The target is YfcL, a protein from Catenovulum, and the sequence used here may represent a single domain of it. The binder is a nanobody of 122 residues.

Target sequence: MQQAQEFLDEIENKLDALVANADEDTLFTSGYLRGHIMLAAGYLENDNKMTIDNIISATNDSLEKAIAAGELSDEDQVLVKSLWASLL

Starting nanobody: QVQLQESGGGLVQAGGSLRLSCAVSGSNYIFYRMDWYRQAPGKQRELVASLYRRGSTSYADSVKGRFTITRDNAKNTVYLQMNSLKPEDTAVYYCHAAAMDVLNGNAKNEYWGQGTQVTVSS

Predicted structure:
């Protein structure tokens, strides 16, 4: 029933574990990615469309829009995408 | 709360130089991009230079080789060194910051300074 919520809970647990002894790169990338994931999930929940597939798709779209807008350096794009892949 | 305060604008003759400063205040934020924008009368605000959190930079084609964005972490200040100024560089220059609020769920916010006028006479 709450498969999507369990997915989000596991992601938050993994991200929380990373920040315990984090360097500056990990603090930034984990926080940045968490913000994108939770915002996407919030919109999906409000629309009653919160599924694992929708969370992944909406997060990907959100990251791609931010990257296209020039929010991240090339290095930070790699770090954020790498972290996101590791959570899936 | 983030506050940005520009200074260093003024009147300069073509070929001259100016250095703009942007004093940055605020704790518990991660600034992942600092920018200078400019807006000439009757035109849209345009991006001039960006400085990313790890030090890489980018510039608008119209200013490459003439302008340099830097940061002094000890002073929490971002600079725009403008050399070989041209009349078309006349504009209000704005400091802009993209930051994450680490105490408020890593919310992304953008902040703008009030602007400083640069006038380049021929």
């Amino acid at each position: 029933m709450q498969q999507a919520q369990e997915f989000l809970d596991e992601i938050e647990n993994k991200l929380d574990a990373l920040v315990a002894n984090a360097d500056e790169d990990t603090l930034f990338t984990s926080g940045y990615l968490r913000g994108h994931i939770m915002l996407a999930a919030g919109y999906l929940e409000n629309d009653n469309k919160m599924t694992i597939d929708n969370i992944i798709s909406a997060t990907n779209d959100s990251l791609e829009k931010a990257i296209a807008a020039g929010e991240l350096s090339d290095e930070d794009q790699v770090l954020v995408k790498s972290l996101w892949a590791s959570l899936l | 709360q983030v506050q940005l305060q520009e200074s260093g604008g003024g009147l300069v003759q073509a070929g001259g130089s100016l250095r703009l400063s942007c004093a940055v205040s605020g704790s518990n934020y991660i600034f992942y991009r600092m920018d200078w924008y400019r807006q000439a009368p009757g035109k849209q605000r345009e991006l001039v230079a960006s400085l990313y959190r790890r030090g890489s930079t980018s510039y608008a084609d119209s200013v490459k080789g003439r302008f340099t964005i830097t940061r002094d972490n000890a002073k929490n200040t971002v600079y725009l060194q403008m050399n070989s100024l041209k009349p078309e560089d006349t504009a209000v220059y704005y400091c802009h910051a993209a930051a994450m609020d680490v105490l408020n769920g890593n919310a992304k916010n953008e902040y703008w300074g009030q602007g400083t006028q640069v006038t380049v006479s021929s």

Residues are numbered sequentially along each chain, not by an antibody convention. All structures and outcomes here are model predictions, and experiments might show something different.

The site is mostly helical. One stretch of the target presents acidic Glu24 and Asp25, followed by Leu27, Phe28, Gly31, Tyr32, Arg34, Gly35 and His36. Beside it lies a loop running from Gly70 to Ser73, with Glu75 and Asp76 just beyond. The starting nanobody meets this surface with Ile30, Tyr32 and Arg33 of CDR1, Tyr52, Arg53 and Arg54 of CDR2, and Met100, Asn106 and Lys108 of CDR3. Both partners have a tyrosine at position 32.

The first mutant changes the nanobody's tyrosine 32 to methionine, tyrosine 52 to leucine and asparagine 106 to valine, and predicted binding is weaker. In the starting design, the nanobody's Tyr32 lies against the target's Phe28 and Glu71, Tyr52 hydrogen-bonds to the backbone of Gly70, and Asn106 rests on Gly31. Leucine has no hydroxyl to make that bond, but the mutant cannot be placed reliably on the target, and no single swap can be blamed.

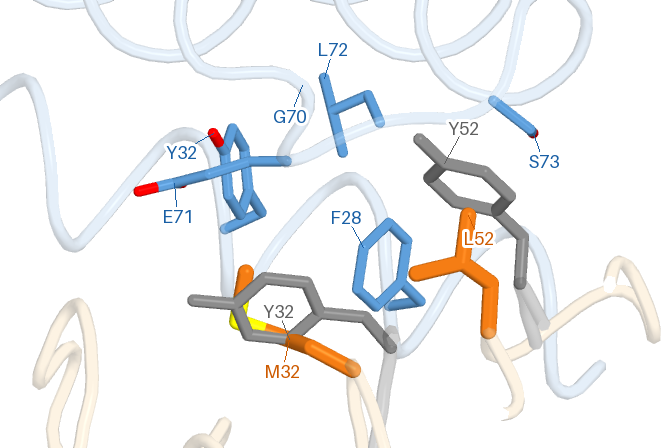
Tyrosine 32 to methionine and tyrosine 52 to leucine near the target's Phe28 and Gly70 to Ser73, with old side chains gray, new ones orange and target residues blue. Throughout, dashed lines are the polar contacts of just the one model drawn; the text goes by what most predictions agree on, which may be fewer bonds.

Changing methionine 100 to valine in CDR3 is predicted to improve binding. Valine covers the same target residues, Phe28, Gly31 and Tyr32. Elsewhere, the nanobody's Ile30 gains contact with Glu24 and Leu27 and its Tyr32 reaches Leu72, while Arg53 stops packing against Asp76 but keeps the salt bridge. A compact, less flexible side chain may suit the shallow surface over Gly31 and let its neighbours settle closer. This becomes the best design so far.

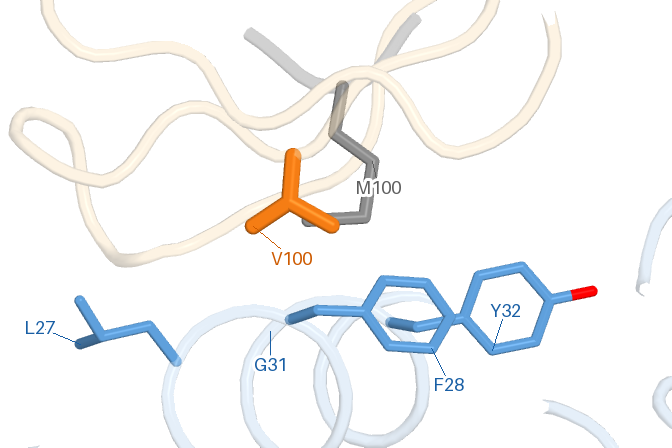
Methionine 100 to valine beside the target's Leu27, Phe28, Gly31 and Tyr32.

With arginine 54 to leucine and valine 100 to serine, predicted binding is far weaker. The pair removes a salt bridge to the target's Asp25 and puts a small polar group where valine meets the rings of Phe28 and Tyr32. Either change could be costly, and the modelled complex is too uncertain to tell them apart.

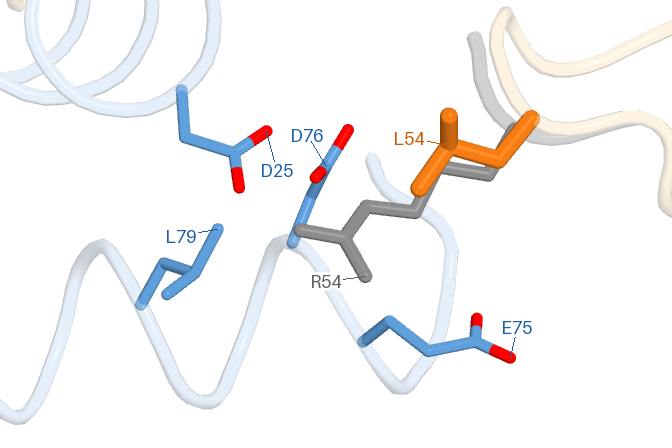
Arginine 54 to leucine, laid onto the earlier design's pose, near the target's Asp25, Glu75 and Asp76.

Combining arginine 33 to tyrosine with arginine 54 to histidine is predicted to impair binding severely. Tyr33 still touches the target's Glu71 but lacks the arginine's hydrogen bond to the Gly70 backbone. His54 hydrogen-bonds to Asp25 and Glu75 in place of the salt bridge, and the nanobody's Tyr32 loses Leu72. Neutral hydrogen bonds may be poor compensation for positive charge on so acidic a surface.

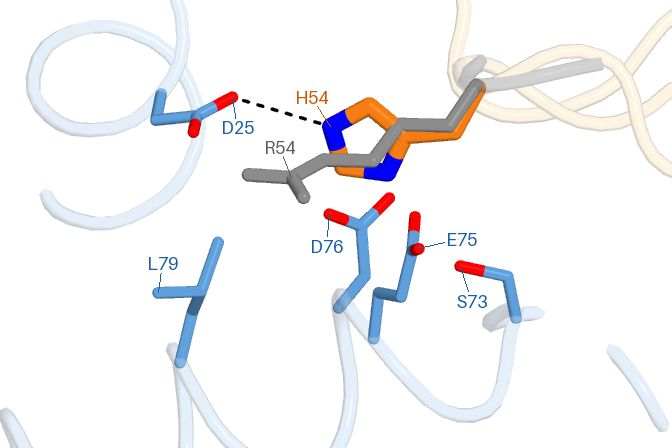
Arginine 54 to histidine among the target's Asp25, Ser73, Glu75 and Asp76.

Lysine 108 to leucine leaves predicted binding about the same. In the best design so far, this CDR3 lysine lies along the target's Tyr32 and His36. Leucine keeps Tyr32 and exchanges His36 for Gly35, while the nanobody's Asn106 picks up Arg34. The charge seems dispensable here, with one hydrocarbon surface standing in for another. The swap is not kept.

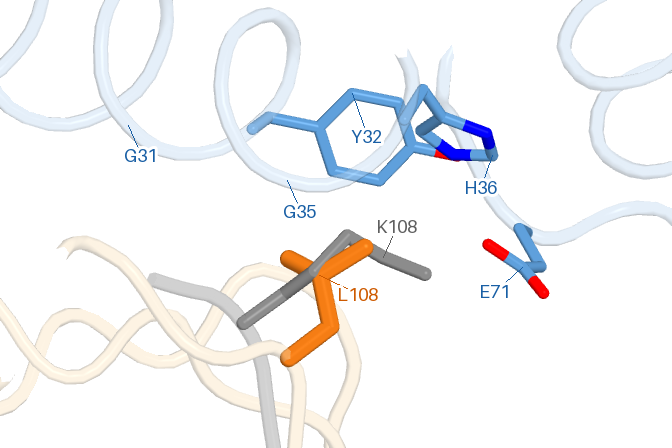
Lysine 108 to leucine near the target's Tyr32, Gly35 and His36.

Another mutant carries tyrosine 32 to tryptophan, tyrosine 52 to aspartate and arginine 53 to glutamine. Its predicted binding is much weaker, and no dependable pose emerges. Arg53 had formed salt bridges with the target's Glu24, Asp25 and Asp76, which glutamine cannot do. Aspartate brings negative charge toward an acidic region, and tryptophan adds bulk beside Phe28 and Leu72, so each swap is a plausible contributor.

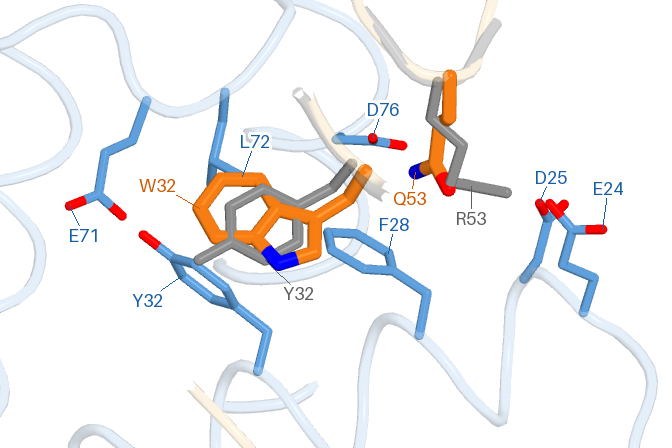
Arginine 53 to glutamine and tyrosine 32 to tryptophan, laid onto the earlier design's pose, near the target's Glu24, Asp25, Phe28, Leu72 and Asp76.

On its own, tyrosine 52 to threonine makes predicted binding far weaker. Tyrosine spans the target's Leu72 and Ser73 and hydrogen-bonds to the Gly70 backbone, whereas threonine only grazes Ser73. The nanobody's Tyr32 and Arg53 also lose some packing, and new contacts from Arg54 to Glu75 and Asp76 do not make up for it. Since threonine also has a hydroxyl, the ring's reach and surface probably make the difference.

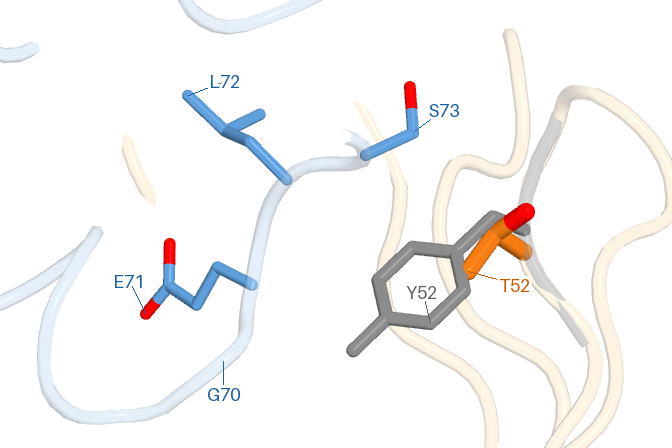
Tyrosine 52 to threonine against the target's Gly70, Glu71, Leu72 and Ser73.

Tyrosine 32 to aspartate, arginine 33 to serine and glycine 105 to alanine together are predicted to impair binding greatly. The first swap puts a carboxylate where a ring met the target's Phe28, Tyr32 and Leu72. The second shortens the side chain that reached Gly70, and the third restricts a backbone that hydrogen-bonded to Arg34. With no trustworthy pose, their shares remain unknown.

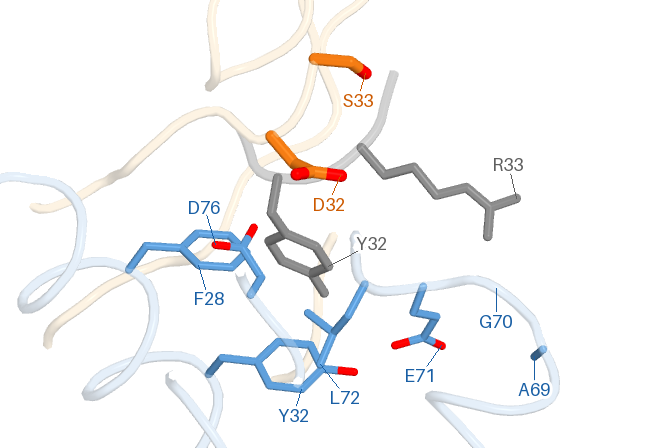
Tyrosine 32 to aspartate and arginine 33 to serine near the target's Phe28, Tyr32, Gly70, Glu71 and Leu72.

When isoleucine 30 is changed to glycine, predicted binding is again much weaker. Isoleucine nestles against the target's Glu24, Leu27 and Phe28, and glycine makes no lasting contact. The nanobody's other residues shift, gaining contacts with Glu71 and Glu75 but losing Leu72 and the salt bridge from Arg53 to Glu24. Ile30 thus appears both to bury nonpolar surface and to steady its neighbours.

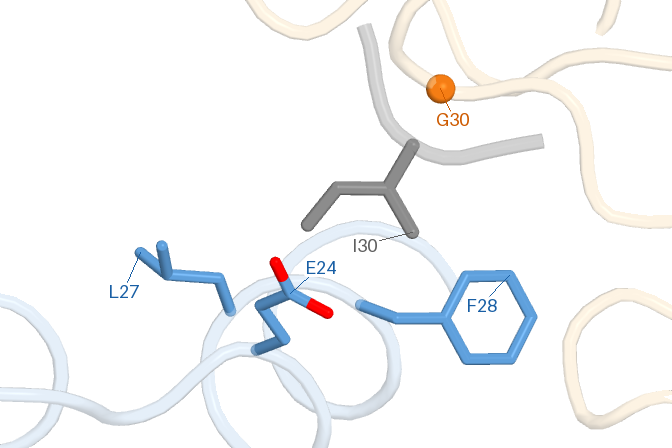
Isoleucine 30 to glycine beside the target's Glu24, Leu27 and Phe28.

For tyrosine 32 to arginine paired with arginine 53 to tyrosine, the prediction is far weaker binding. The nanobody's net charge is unchanged, but a charge now replaces the ring that met the target's Phe28 and Leu72, and a ring replaces the charge among Glu24, Asp25 and Asp76. The pose is uncertain, though the result suggests that the placement of charge matters.

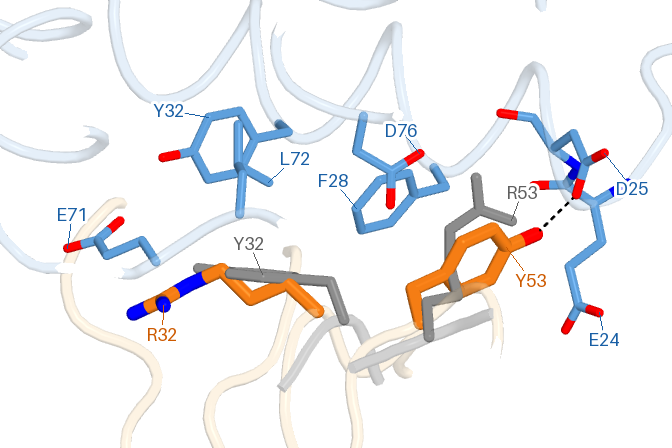
Arginine 53 to tyrosine and tyrosine 32 to arginine near the target's Glu24, Asp25, Phe28, Leu72 and Asp76.

Alanine 98 to leucine with leucine 103 to serine gives stronger predicted binding. Neither CDR3 position had a persistent contact before. Leu98 now packs against the target's Glu71, which the nanobody's Arg33 relinquishes, while Ser103 stays clear of the target. Leucine may cover the hydrocarbon part of the glutamate, but an indirect benefit from serine cannot be excluded. Both swaps enter the best design so far.

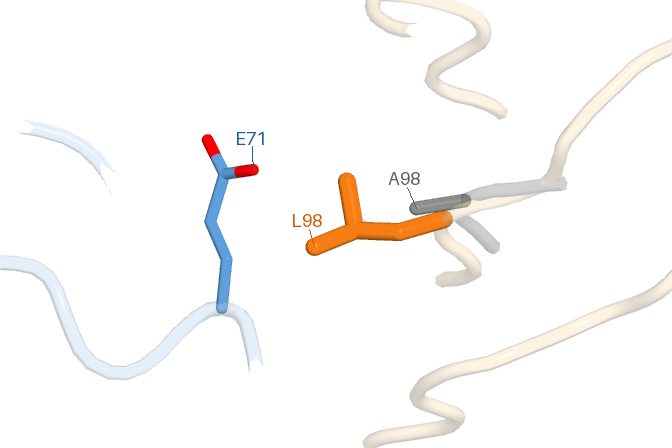
Alanine 98 to leucine next to the target's Glu71.

Predicted binding is essentially unchanged by arginine 54 to lysine. Lysine preserves the salt bridge to the target's Asp25, which the earlier leucine and histidine do not supply. Positive charge, more than the shape of arginine, seems to be what this position offers. Arginine stays.

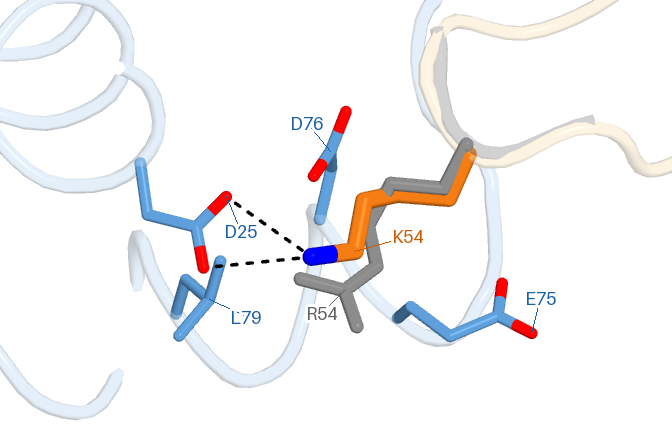
Arginine 54 to lysine near the target's Asp25, Glu75 and Asp76.

Arginine 53 to histidine plus serine 56 to asparagine is predicted to impair binding sharply. His53 still touches the target's Phe28 and hydrogen-bonds to Asp76, but its position's salt bridges to Glu24, Asp25 and Asp76 are gone, even as Arg54 forms one with Asp76. Residue 56 only brushes the target in either form, so the change at 53 is the likelier cause.

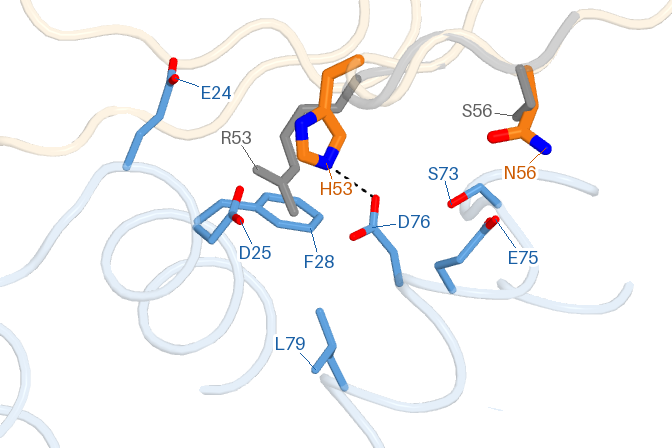
Arginine 53 to histidine and serine 56 to asparagine near the target's Glu24, Asp25, Phe28, Ser73 and Asp76.

A mutant with valine 102 to leucine, asparagine 106 to glycine and lysine 108 to leucine is predicted to improve binding. Lys108 has by now no stable contact, whereas Leu108 lies across the target's Tyr32, Gly35 and His36. Residues 102 and 106 remain at the fringe of the interface. Because leucine 108 alone was neutral earlier, its value may depend on its neighbours, perhaps on the flexibility of Gly106. All three swaps join the best design so far.

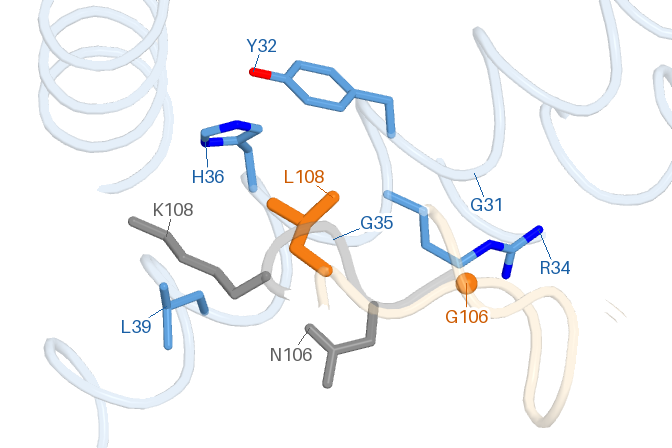
Lysine 108 to leucine and asparagine 106 to glycine along the target's Gly31, Tyr32, Arg34, Gly35 and His36.

Predicted binding is weaker with leucine 108 to glutamine. Glutamine retains the target's Tyr32 and Gly35 and hydrogen-bonds to His36 instead of packing against it. That bond may not repay the cost of taking an amide out of water, and glutamine offers less hydrocarbon than either leucine or lysine.

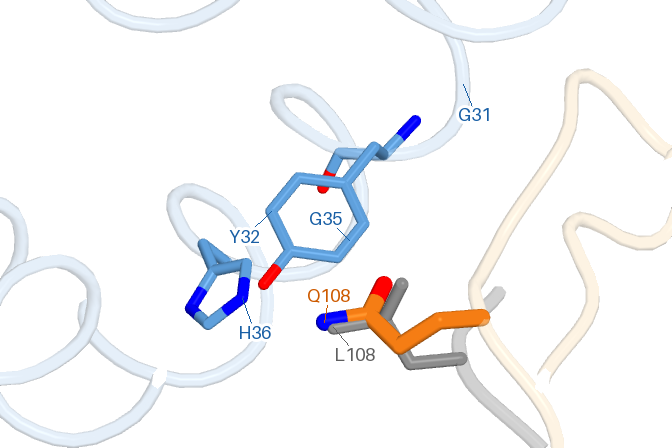
Leucine 108 to glutamine beside the target's Tyr32, Gly35 and His36.

Isoleucine 30 to leucine together with leucine 108 to glutamine is also predicted to impair binding. Leu30 keeps the target's Glu24, Leu27 and Phe28, while Gln108 again bonds to His36 and this time loses the target's Tyr32. Glutamine alone could account for the decline, so leucine at 30 may be tolerated. Neither swap is kept.

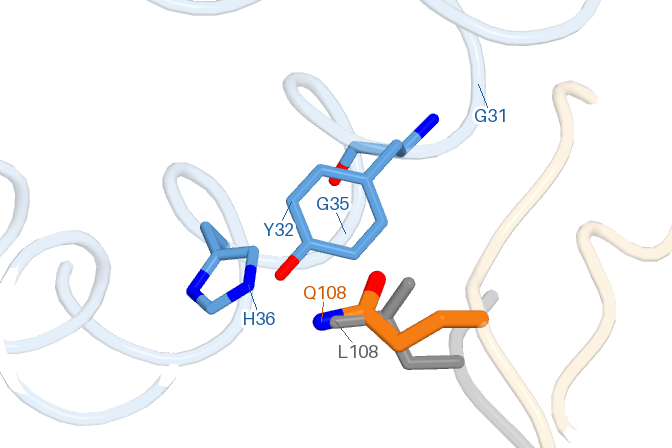
Leucine 108 to glutamine near the target's Gly31, Tyr32, Gly35 and His36.

The best design overall differs from the start only in CDR3, with Leu98, Val100, Leu102, Ser103, Gly106 and Leu108. Its predicted binding is far stronger than that of the starting nanobody, and its interface is modelled with confidence.

Final nanobody: QVQLQESGGGLVQAGGSLRLSCAVSGSNYIFYRMDWYRQAPGKQRELVASLYRRGSTSYADSVKGRFTITRDNAKNTVYLQMNSLKPEDTAVYYCHALAVDLSNGGALNEYWGQGTQVTVSS

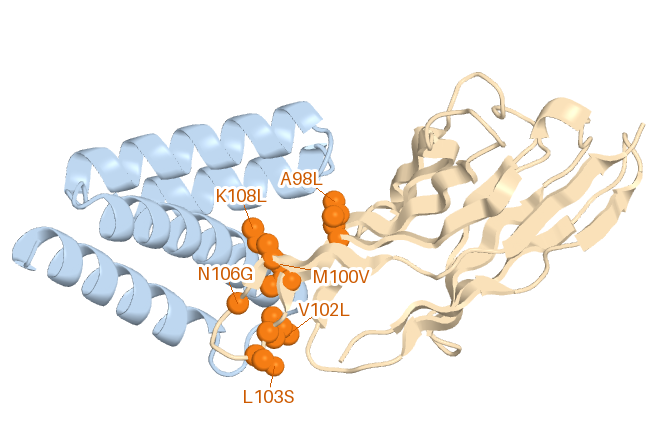
The whole final complex, with the target pale blue, the nanobody pale orange and the side chains that differ from the start as orange spheres.

Against this target, the predictions favor nonpolar cover around Phe28, with positive charge on its acidic flank. The nanobody's Ile30 and compact Val100 supply that cover, along with its Tyr32, which was only ever changed in combination. Position 52 calls for a tyrosine long enough to reach the target's Gly70 backbone, which Arg33 also binds. Arginine at 53 suits Glu24, Asp25 and Asp76, and either arginine or lysine at 54 suits Asp25. In CDR3, leucines at 98 and 108 extend the packing to the target's Glu71 and His36, while the Gly105 backbone holds Arg34. The predictions argue against shrinking the side chains at 30 or 52, neutralising 53 or 54, and trading the packing at 108 for a glutamine's hydrogen bond.